Mutating a nanobody against a GIY-YIG domain protein

The target is a GIY-YIG domain-containing protein from Chloroflexota, or possibly one domain of it: MTATGKPTGEHSGSLPDSSGTYGLLLALPQSVQLRIGALGECRFETGWYVYLGSALGPGGLSARVGRHIGAQGRMHWHIDYLTRVAEVVRVGWRVGVERRECGWAQAVGGWPGARLALARFGASDCRCDTHLWTFSEQPDLARLPGAIALLDLAEPLP

The binder starts as this nanobody: QVQLQESGGGLVQAGGSLRLSCAASGRTDGIFKMAWFRQTPGKEREFVAAIRWRAGTTLYADSVKGRLTISRGNAKNTVSLQMNVLKPDDTAVYYCAARAFVDGEIYVYWGQGTQVTVSS

Backbone model:
Amino acid sequence: MTATGKPTGEHSGSLPDSSGTYGLLLALPQSVQLRIGALGECRFETGWYVYLGSALGPGGLSARVGRHIGAQGRMHWHIDYLTRVAEVVRVGWRVGVERRECGWAQAVGGWPGARLALARFGASDCRCDTHLWTFSEQPDLARLPGAIALLDLAEPLP
Amino acid sequence: QVQLQESGGGLVQAGGSLRLSCAASGRTDGIFKMAWFRQTPGKEREFVAAIRWRAGTTLYADSVKGRLTISRGNAKNTVSLQMNVLKPDDTAVYYCAARAFVDGEIYVYWGQGTQVTVSS
């Protein structure tokens, strides 16, 4: 707040508009059952989830990730169904035009405690087992391969 | 780019109720979290409650659990704080806050505040 009482925007982070690969860390507070497009009825246990995706289209990372975390209207991707009930608490990304999401999905599958959340989730245009992994303990997105940027979205500001 | 306006504050007897509202205008399509904070003179601003816009998940400070409820308001781009069983300790200026994704950047916006006074 300013001394004059004028509202001001306080900058707290950014995502570039360039192409890139990203990971989302999600918190699911209670188990749910969801109908997810062609995947049908899917059960998700309470816990932590890591989703991997690519942002190679118009607007790049900022547009794609903004859709996942913002007040977007229509369901489009598998992840859109999950973000209706789970909170995106952290985003990790790496810029570049290479499609790294499958390699990142394989890497996350090897992290301690990783379990396949749902077969073929987010993998409609590739041969990966899944792009969505689940964990009982909070995983660390900083483990994603390469030099990545991170943005925290959890908790209200002071 | 985002403007927040609180309303609904006032004077109320201990044990009474108030409903605060916060309306967001401007570039609101990127809002992903809204919250209420409160502040008494001489103290730091205190978290009260938050709601995630898409998931609807709520979070409360321990001091207000069971008495205060944050929810989406009836009007578009609004949040409400239903305040029940009010205590003199709830006297404060209540601020609405929003986290929003605007043009690739994340910002926190604050309202001007609305005074709540609880008399014994």
């Amino acid at each position: 707040m300013t001394a004059t009482g004028k509202p001001t925007g306080e900058h707290s982070g950014s995502l570039p508009d360039s192409s890139g690969t990203y990971g989302l860390l999600l918190a699911l507070p209670q188990s749910v059952q969801l109908r997810i497009g062609a995947l049908g009825e899917c059960r998700f246990e309470t816990g932590w989830y890591v989703y991997l995706g690519s942002a190679l289209g118009p607007g790049g990372l900022s547009a794609r990730v903004g859709r996942h975390i913002g007040a977007q209207g229509r369901m489009h991707w598998h992840i859109d169904y999950l973000t209706r009930v789970a909170e995106v608490v952290r985003v990790g990304w790496r810029v570049g035009v290479e499609r790294r999401e499958c390699g990142w999905a394989q890497a996350v599958g090897g992290w301690p405690g990783a379990r396949l959340a749902l077969a073929r989730f987010g993998a409609s245009d590739c041969r990966c087992d899944t792009h969505l992994w689940t964990f009982s303990e909070q995983p660390d997105l900083a483990r994603l391969p390469g030099a990545i940027a991170l943005l925290d979205l959890a908790e209200p500001l002071p | 780019q985002v403007q927040l306006q609180e309303s609904g504050g006032g004077l109320v007897q201990a044990g009474g109720s108030l409903r605060l509202s916060c309306a967001a205008s401007g570039r609101t399509d990127g809002i992903f979290k809204m919250a209420w904070f409160r502040q008494t003179p001489g103290k730091e601003r205190e978290f009260v409650a938050a709601i995630r816009w898409r998931a609807g998940t709520t979070l409360y400070a321990d001091s207000v659990k069971g008495r205060l409820t944050i929810s989406r308001g009836n009007a578009k781009n609004t949040v409400s704080l239903q305040m029940n069983v009010l205590k003199p300790d709830d006297t404060a200026v209540y601020y609405c806050a929003a986290r929003a994704f605007v043009d690739g950047e994340i910002y926190v916006y604050w309202g001007q505040g609305t005074q709540v006074t609880v008399s014994s």

Residues are numbered sequentially along each chain, not by an antibody scheme. The site takes in the target's helical residues from S62 to I69, the stretch from T83 to V89, a loop around L15, and the tail from L151 onward. Initially, the nanobody's CDR1 loop touches target I69 and L153, CDR2 lies around target E87, and CDR3 runs along the target's N-terminal region. All structures and binding outcomes here come from computation, not experiment. Each variant is built on and compared with the parent sequence, the best design so far.

The first variant, W53->L in CDR2, is predicted to bind more tightly. The tryptophan has no stable partner, whereas the smaller leucine rests against target A71. Binder R54 also gains contact with target A71 and R84, and binder T57 with target P29, so removing bulk may let the whole loop settle. L53 joins the parent sequence.

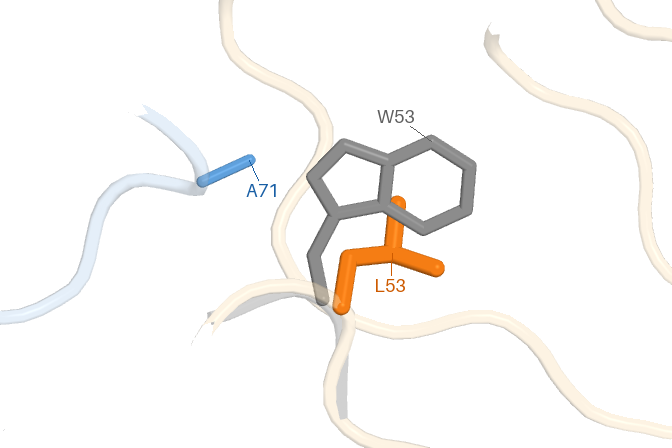
W53->L beside target A71, with the old side chain in gray, the new one in orange and the target in blue. Only one of the repeated predictions is pictured each time, with dashes for its possible hydrogen bonds; the description keeps to bonds found in a majority of the models.

Combining R99->T and E105->D in CDR3 is computed to be strongly unfavorable. Binder R99 only grazes the target, and threonine makes no lasting contact. Binder E105 hydrogen-bonds to target H11, but the shorter aspartate lies by target H76, W77 and H78, with the nanobody in a different pose. Either mutation could be responsible, and neither is kept.

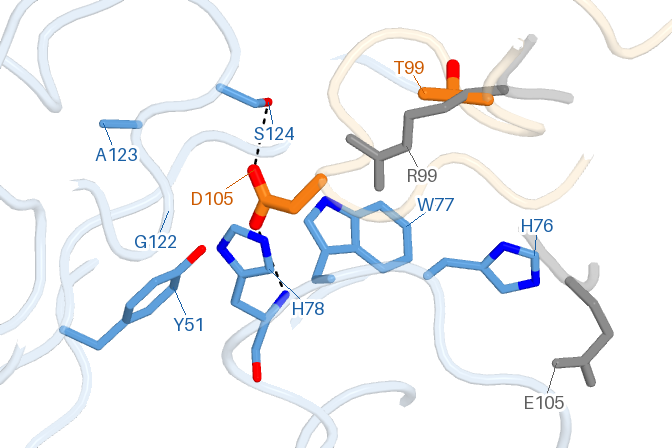
E105->D and R99->T near target H76, W77, H78 and S124, with the old binder laid onto the new pose.

With F101->S and V108->T in CDR3, the nanobody is much less likely to bind, by the model. The binder's F101 ring covers target L15, S62, G66 and I69, while serine merely brushes target P158 in a shifted pose. Binder position 108 loses its backbone hydrogen bond with target E10. Uncovering a hydrophobic patch is a plausible cost, and the parent sequence stands.

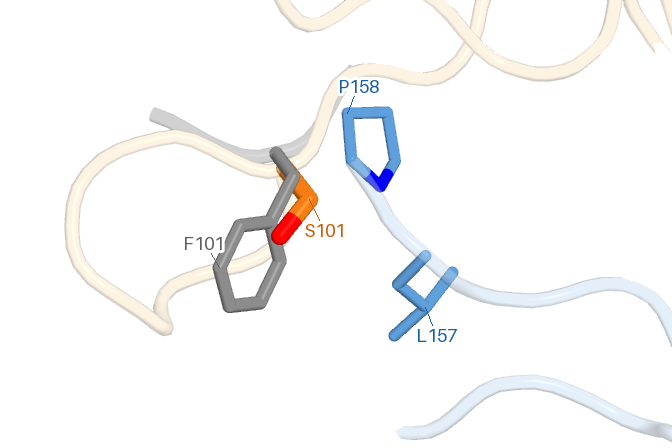
F101->S near target L157 and P158, with the old binder laid onto the new pose.

For A50->Y and T57->K in CDR2, the predicted effect is negative. Tyrosine adds a hydrogen bond to the backbone of target A154 and contact with target P156. Lysine touches target E87 but gives up threonine's hydrogen bond to it and its packing against target P29. The additions apparently fail to offset the losses, and the pair is dropped.

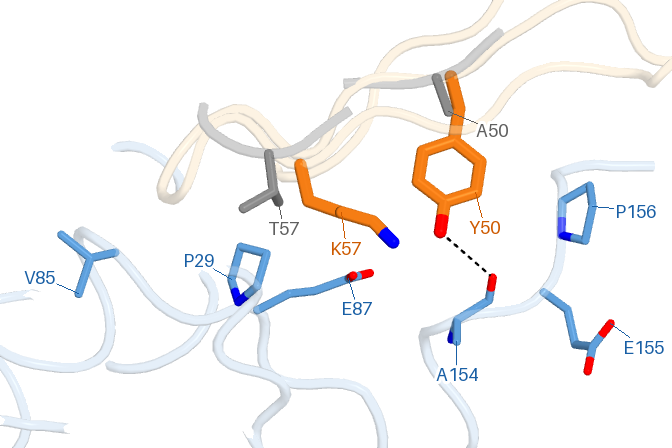
T57->K and A50->Y with target P29, E87, A154 and P156.

The CDR2 variant carrying R54->P and T57->R is predicted to bind more weakly. The new arginine forms a salt bridge with target E87, but proline cannot replace the hydrogen bonds from binder R54 to target G70, Q72 and T83. Proline may also constrain the loop, or position 57 may suit a short side chain. Neither mutation is retained.

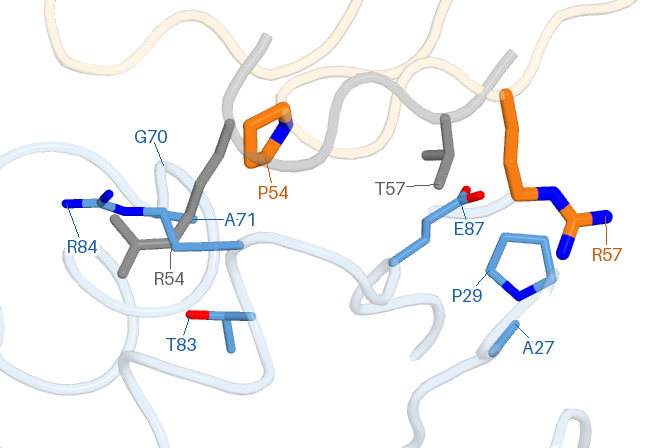
R54->P and T57->R with target P29, A71, R84 and E87.

K33->E in CDR1 leaves predicted binding about the same. Lysine donates a hydrogen bond to the backbone of target L153, whereas glutamate only skims target E155 and L157. Since even a charge reversal is tolerated, that bond seems dispensable. The parent sequence stays as it is.

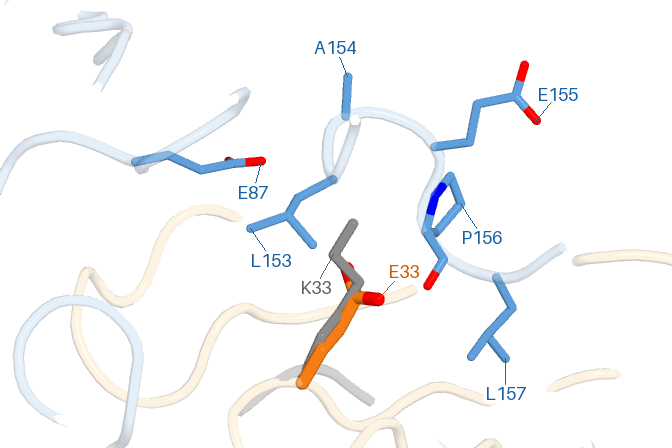
K33->E with target L153, E155 and L157.

At the same position, K33->V has a large negative predicted effect. The same hydrogen bond disappears, but now the pose shifts, separating binder F47 from target P156 and binder T57 from target P29. Given the glutamate result, the lost bond is an insufficient explanation, and valine's branched shape may instead disturb the loop. It is discarded.

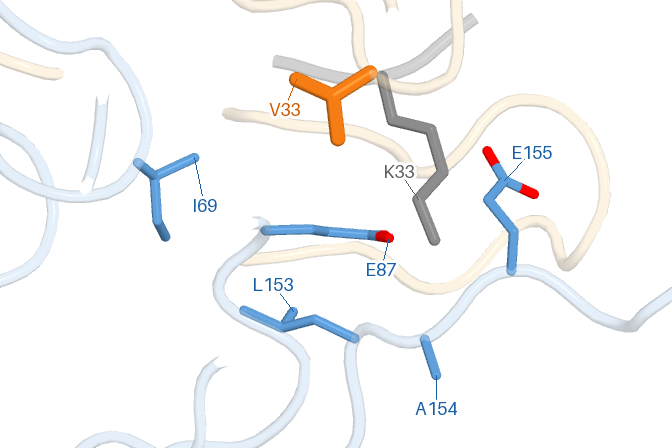
K33->V with target I69, L153 and E155.

Pairing R52->I in CDR2 with V108->K in CDR3 is predicted to make binding far weaker. Binder R52 forms a salt bridge with target E87 and hydrogen-bonds to the backbone of target V88 and L153, which an isoleucine side chain cannot do. Binder position 108 again loses target E10, and the pose moves. Both losses may matter, and the parent sequence is unchanged.

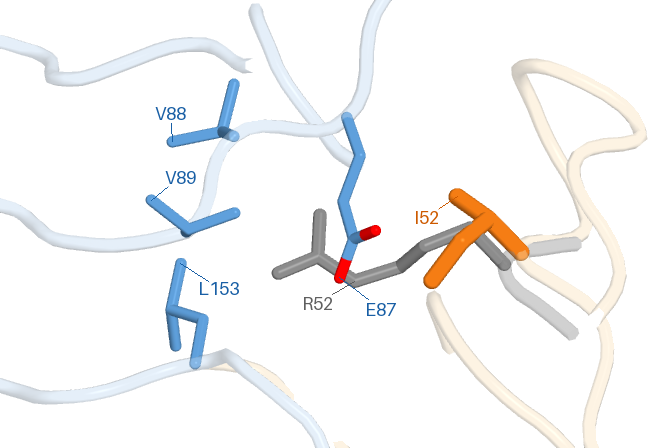
R52->I with target E87, V88, V89 and L153.

I31->T in CDR1 together with R99->F in CDR3 is computed to be unfavorable. Both original residues touch the target only lightly, as does the phenylalanine, while threonine finds no regular partner. These contacts explain little, although binder R54 also loses its hydrogen bonds to target Q72 and T83. The variant is set aside.

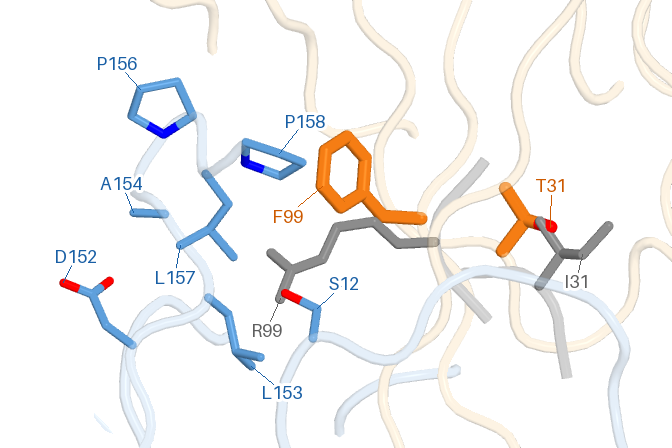
R99->F and I31->T with target D152, L153, P156 and L157.

With K33->A in CDR1 and R54->L in CDR2, the nanobody is more likely to bind, by the model. Both positions give up hydrogen bonds, yet leucine still lies against target G70, T83 and R84. Binder R52 gains a salt bridge with target E155, and binder A55 reaches target A86. Nonpolar packing may be enough at position 54, though the credit cannot be divided. Both mutations are carried forward.

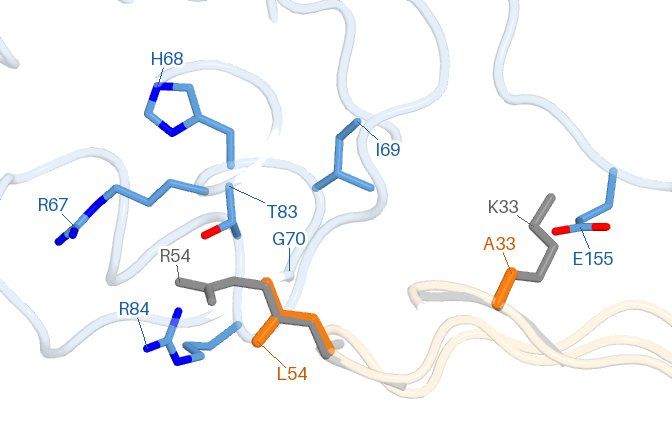
R54->L and K33->A with target G70, T83, R84 and E155.

For I106->V and Y107->K in CDR3, the predicted effect is positive. Binder position 106 loses backbone hydrogen bonds with target S12 and G13, and lysine abandons tyrosine's contacts with target G9 and H11. Meanwhile, binder F101 extends its packing to target V65 and L151, and binder L54 reaches target A71. Loosening the hold on the target's N-terminal region may allow a better hydrophobic fit elsewhere. The pair enters the parent sequence.

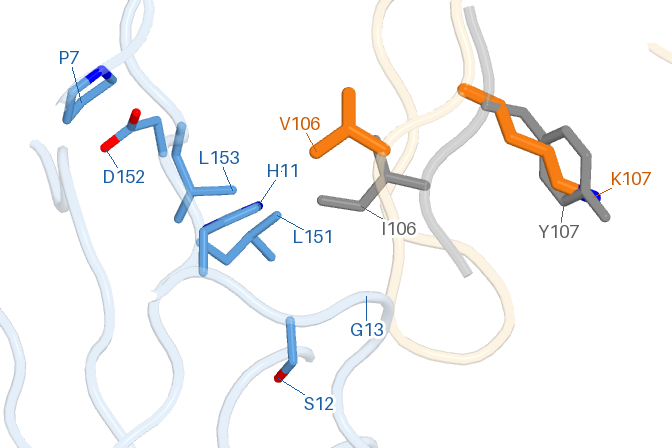
I106->V and Y107->K with target H11, S12, G13 and L151.

Introducing F32->W in CDR1 and F101->W in CDR3 is computed to be highly unfavorable. Both larger rings keep contact with target I69 and add target A71. However, the pose shifts, and binder R52 loses its hydrogen bonds to the backbone of target V88 and L153. Extra bulk may displace other parts of the interface, and both phenylalanines stay.

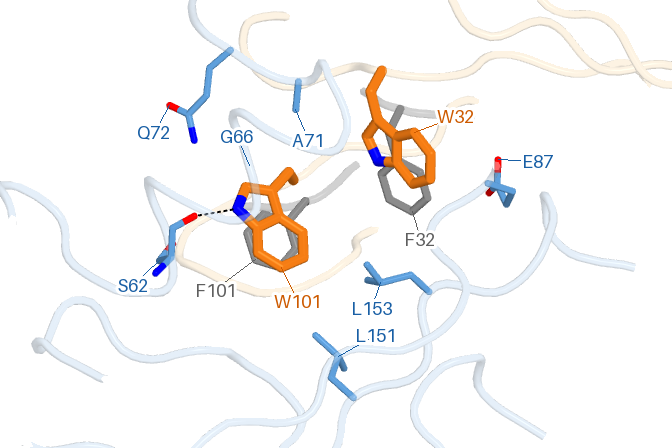
F101->W and F32->W with target S62, G66, A71, L151 and L153.

G104->Y in CDR3 makes the nanobody far less likely to bind, by the model. The glycine backbone hydrogen-bonds with target L15 and S62, a close approach that may leave no room for a ring. The variant cannot be placed reliably on the target, so this explanation is tentative. Glycine is retained.

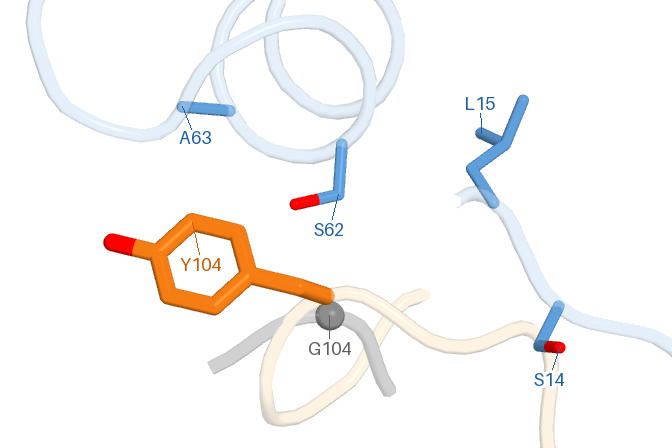
G104->Y with target S14, L15, S62 and A63.

The variant with A35->H in CDR1 and A55->V in CDR2 is predicted to bind more weakly. Histidine loses alanine's faint contact with target E155. Valine still meets target V85 and A86, but neighboring binder L54 comes away from target T83 and R84. Crowding from either mutation is possible, and neither is adopted.

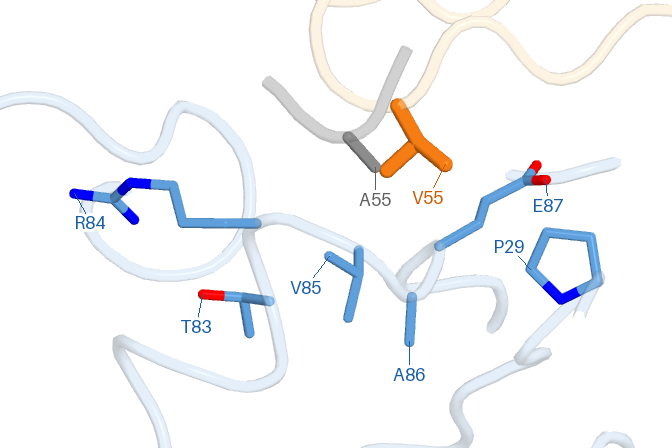
A55->V with target T83, R84, V85 and A86.

For A55->N alone, the predicted effect is strongly negative. Alanine sits against target V85 and A86, whereas asparagine makes only glancing contacts. Binder L54 loses target T83, and binder T57 loses target P29 and its hydrogen bond to target E87. A larger, polar group seems to fit this nonpolar spot poorly, so alanine stays.

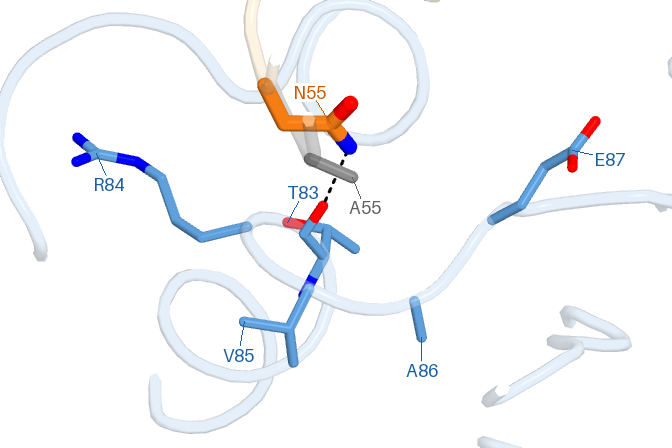
A55->N with target T83 through E87.

The best design carries K33->A, W53->L, R54->L, I106->V and Y107->K. It is predicted to bind far more tightly than the start, with a confidently modelled interface: QVQLQESGGGLVQAGGSLRLSCAASGRTDGIFAMAWFRQTPGKEREFVAAIRLLAGTTLYADSVKGRLTISRGNAKNTVSLQMNVLKPDDTAVYYCAARAFVDGEVKVYWGQGTQVTVSS

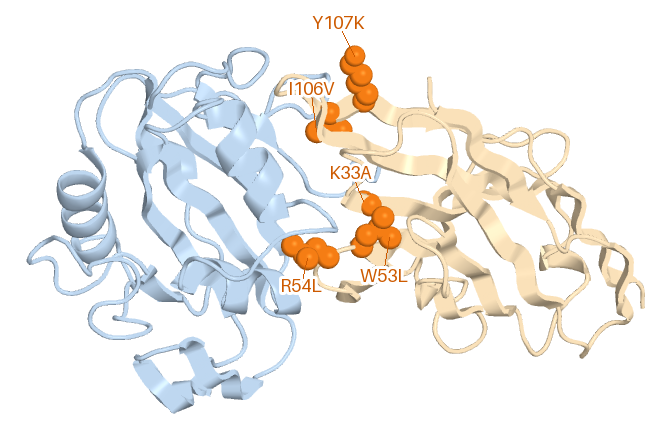
The final complex, with the target in pale blue, the binder in pale orange and side chains that differ from the start as orange spheres.

The predictions favor a binder that combines a polar anchor with closely fitted hydrophobic contacts. In CDR2, R52 pairs with target E87 and bonds to the backbone of target V88 and L153, supported by a short, polar T57. Binder L53, the only gain tested alone, suggests that moderate size suits this loop, where L54 and a small A55 cover target T83 to A86. Binder F101 covers the patch around target L15, V65, I69 and L151, with binder F32 also on target I69, while binder G104 brings its backbone against target L15. In the final model, binder R99 forms a salt bridge with target E155, and binder F47 and L59 support the target's tail.

The predictions argue against valine at binder position 33, asparagine at 55 and tyrosine at 104. Less certainly, because the mutations come in pairs, they also disfavor replacing binder R52 or R99, shrinking or enlarging binder F101, and placing long basic side chains at position 57. Contacts with target G9 to G13 appear negotiable, and a new contact seems worth having only when the rest of the interface stays well seated.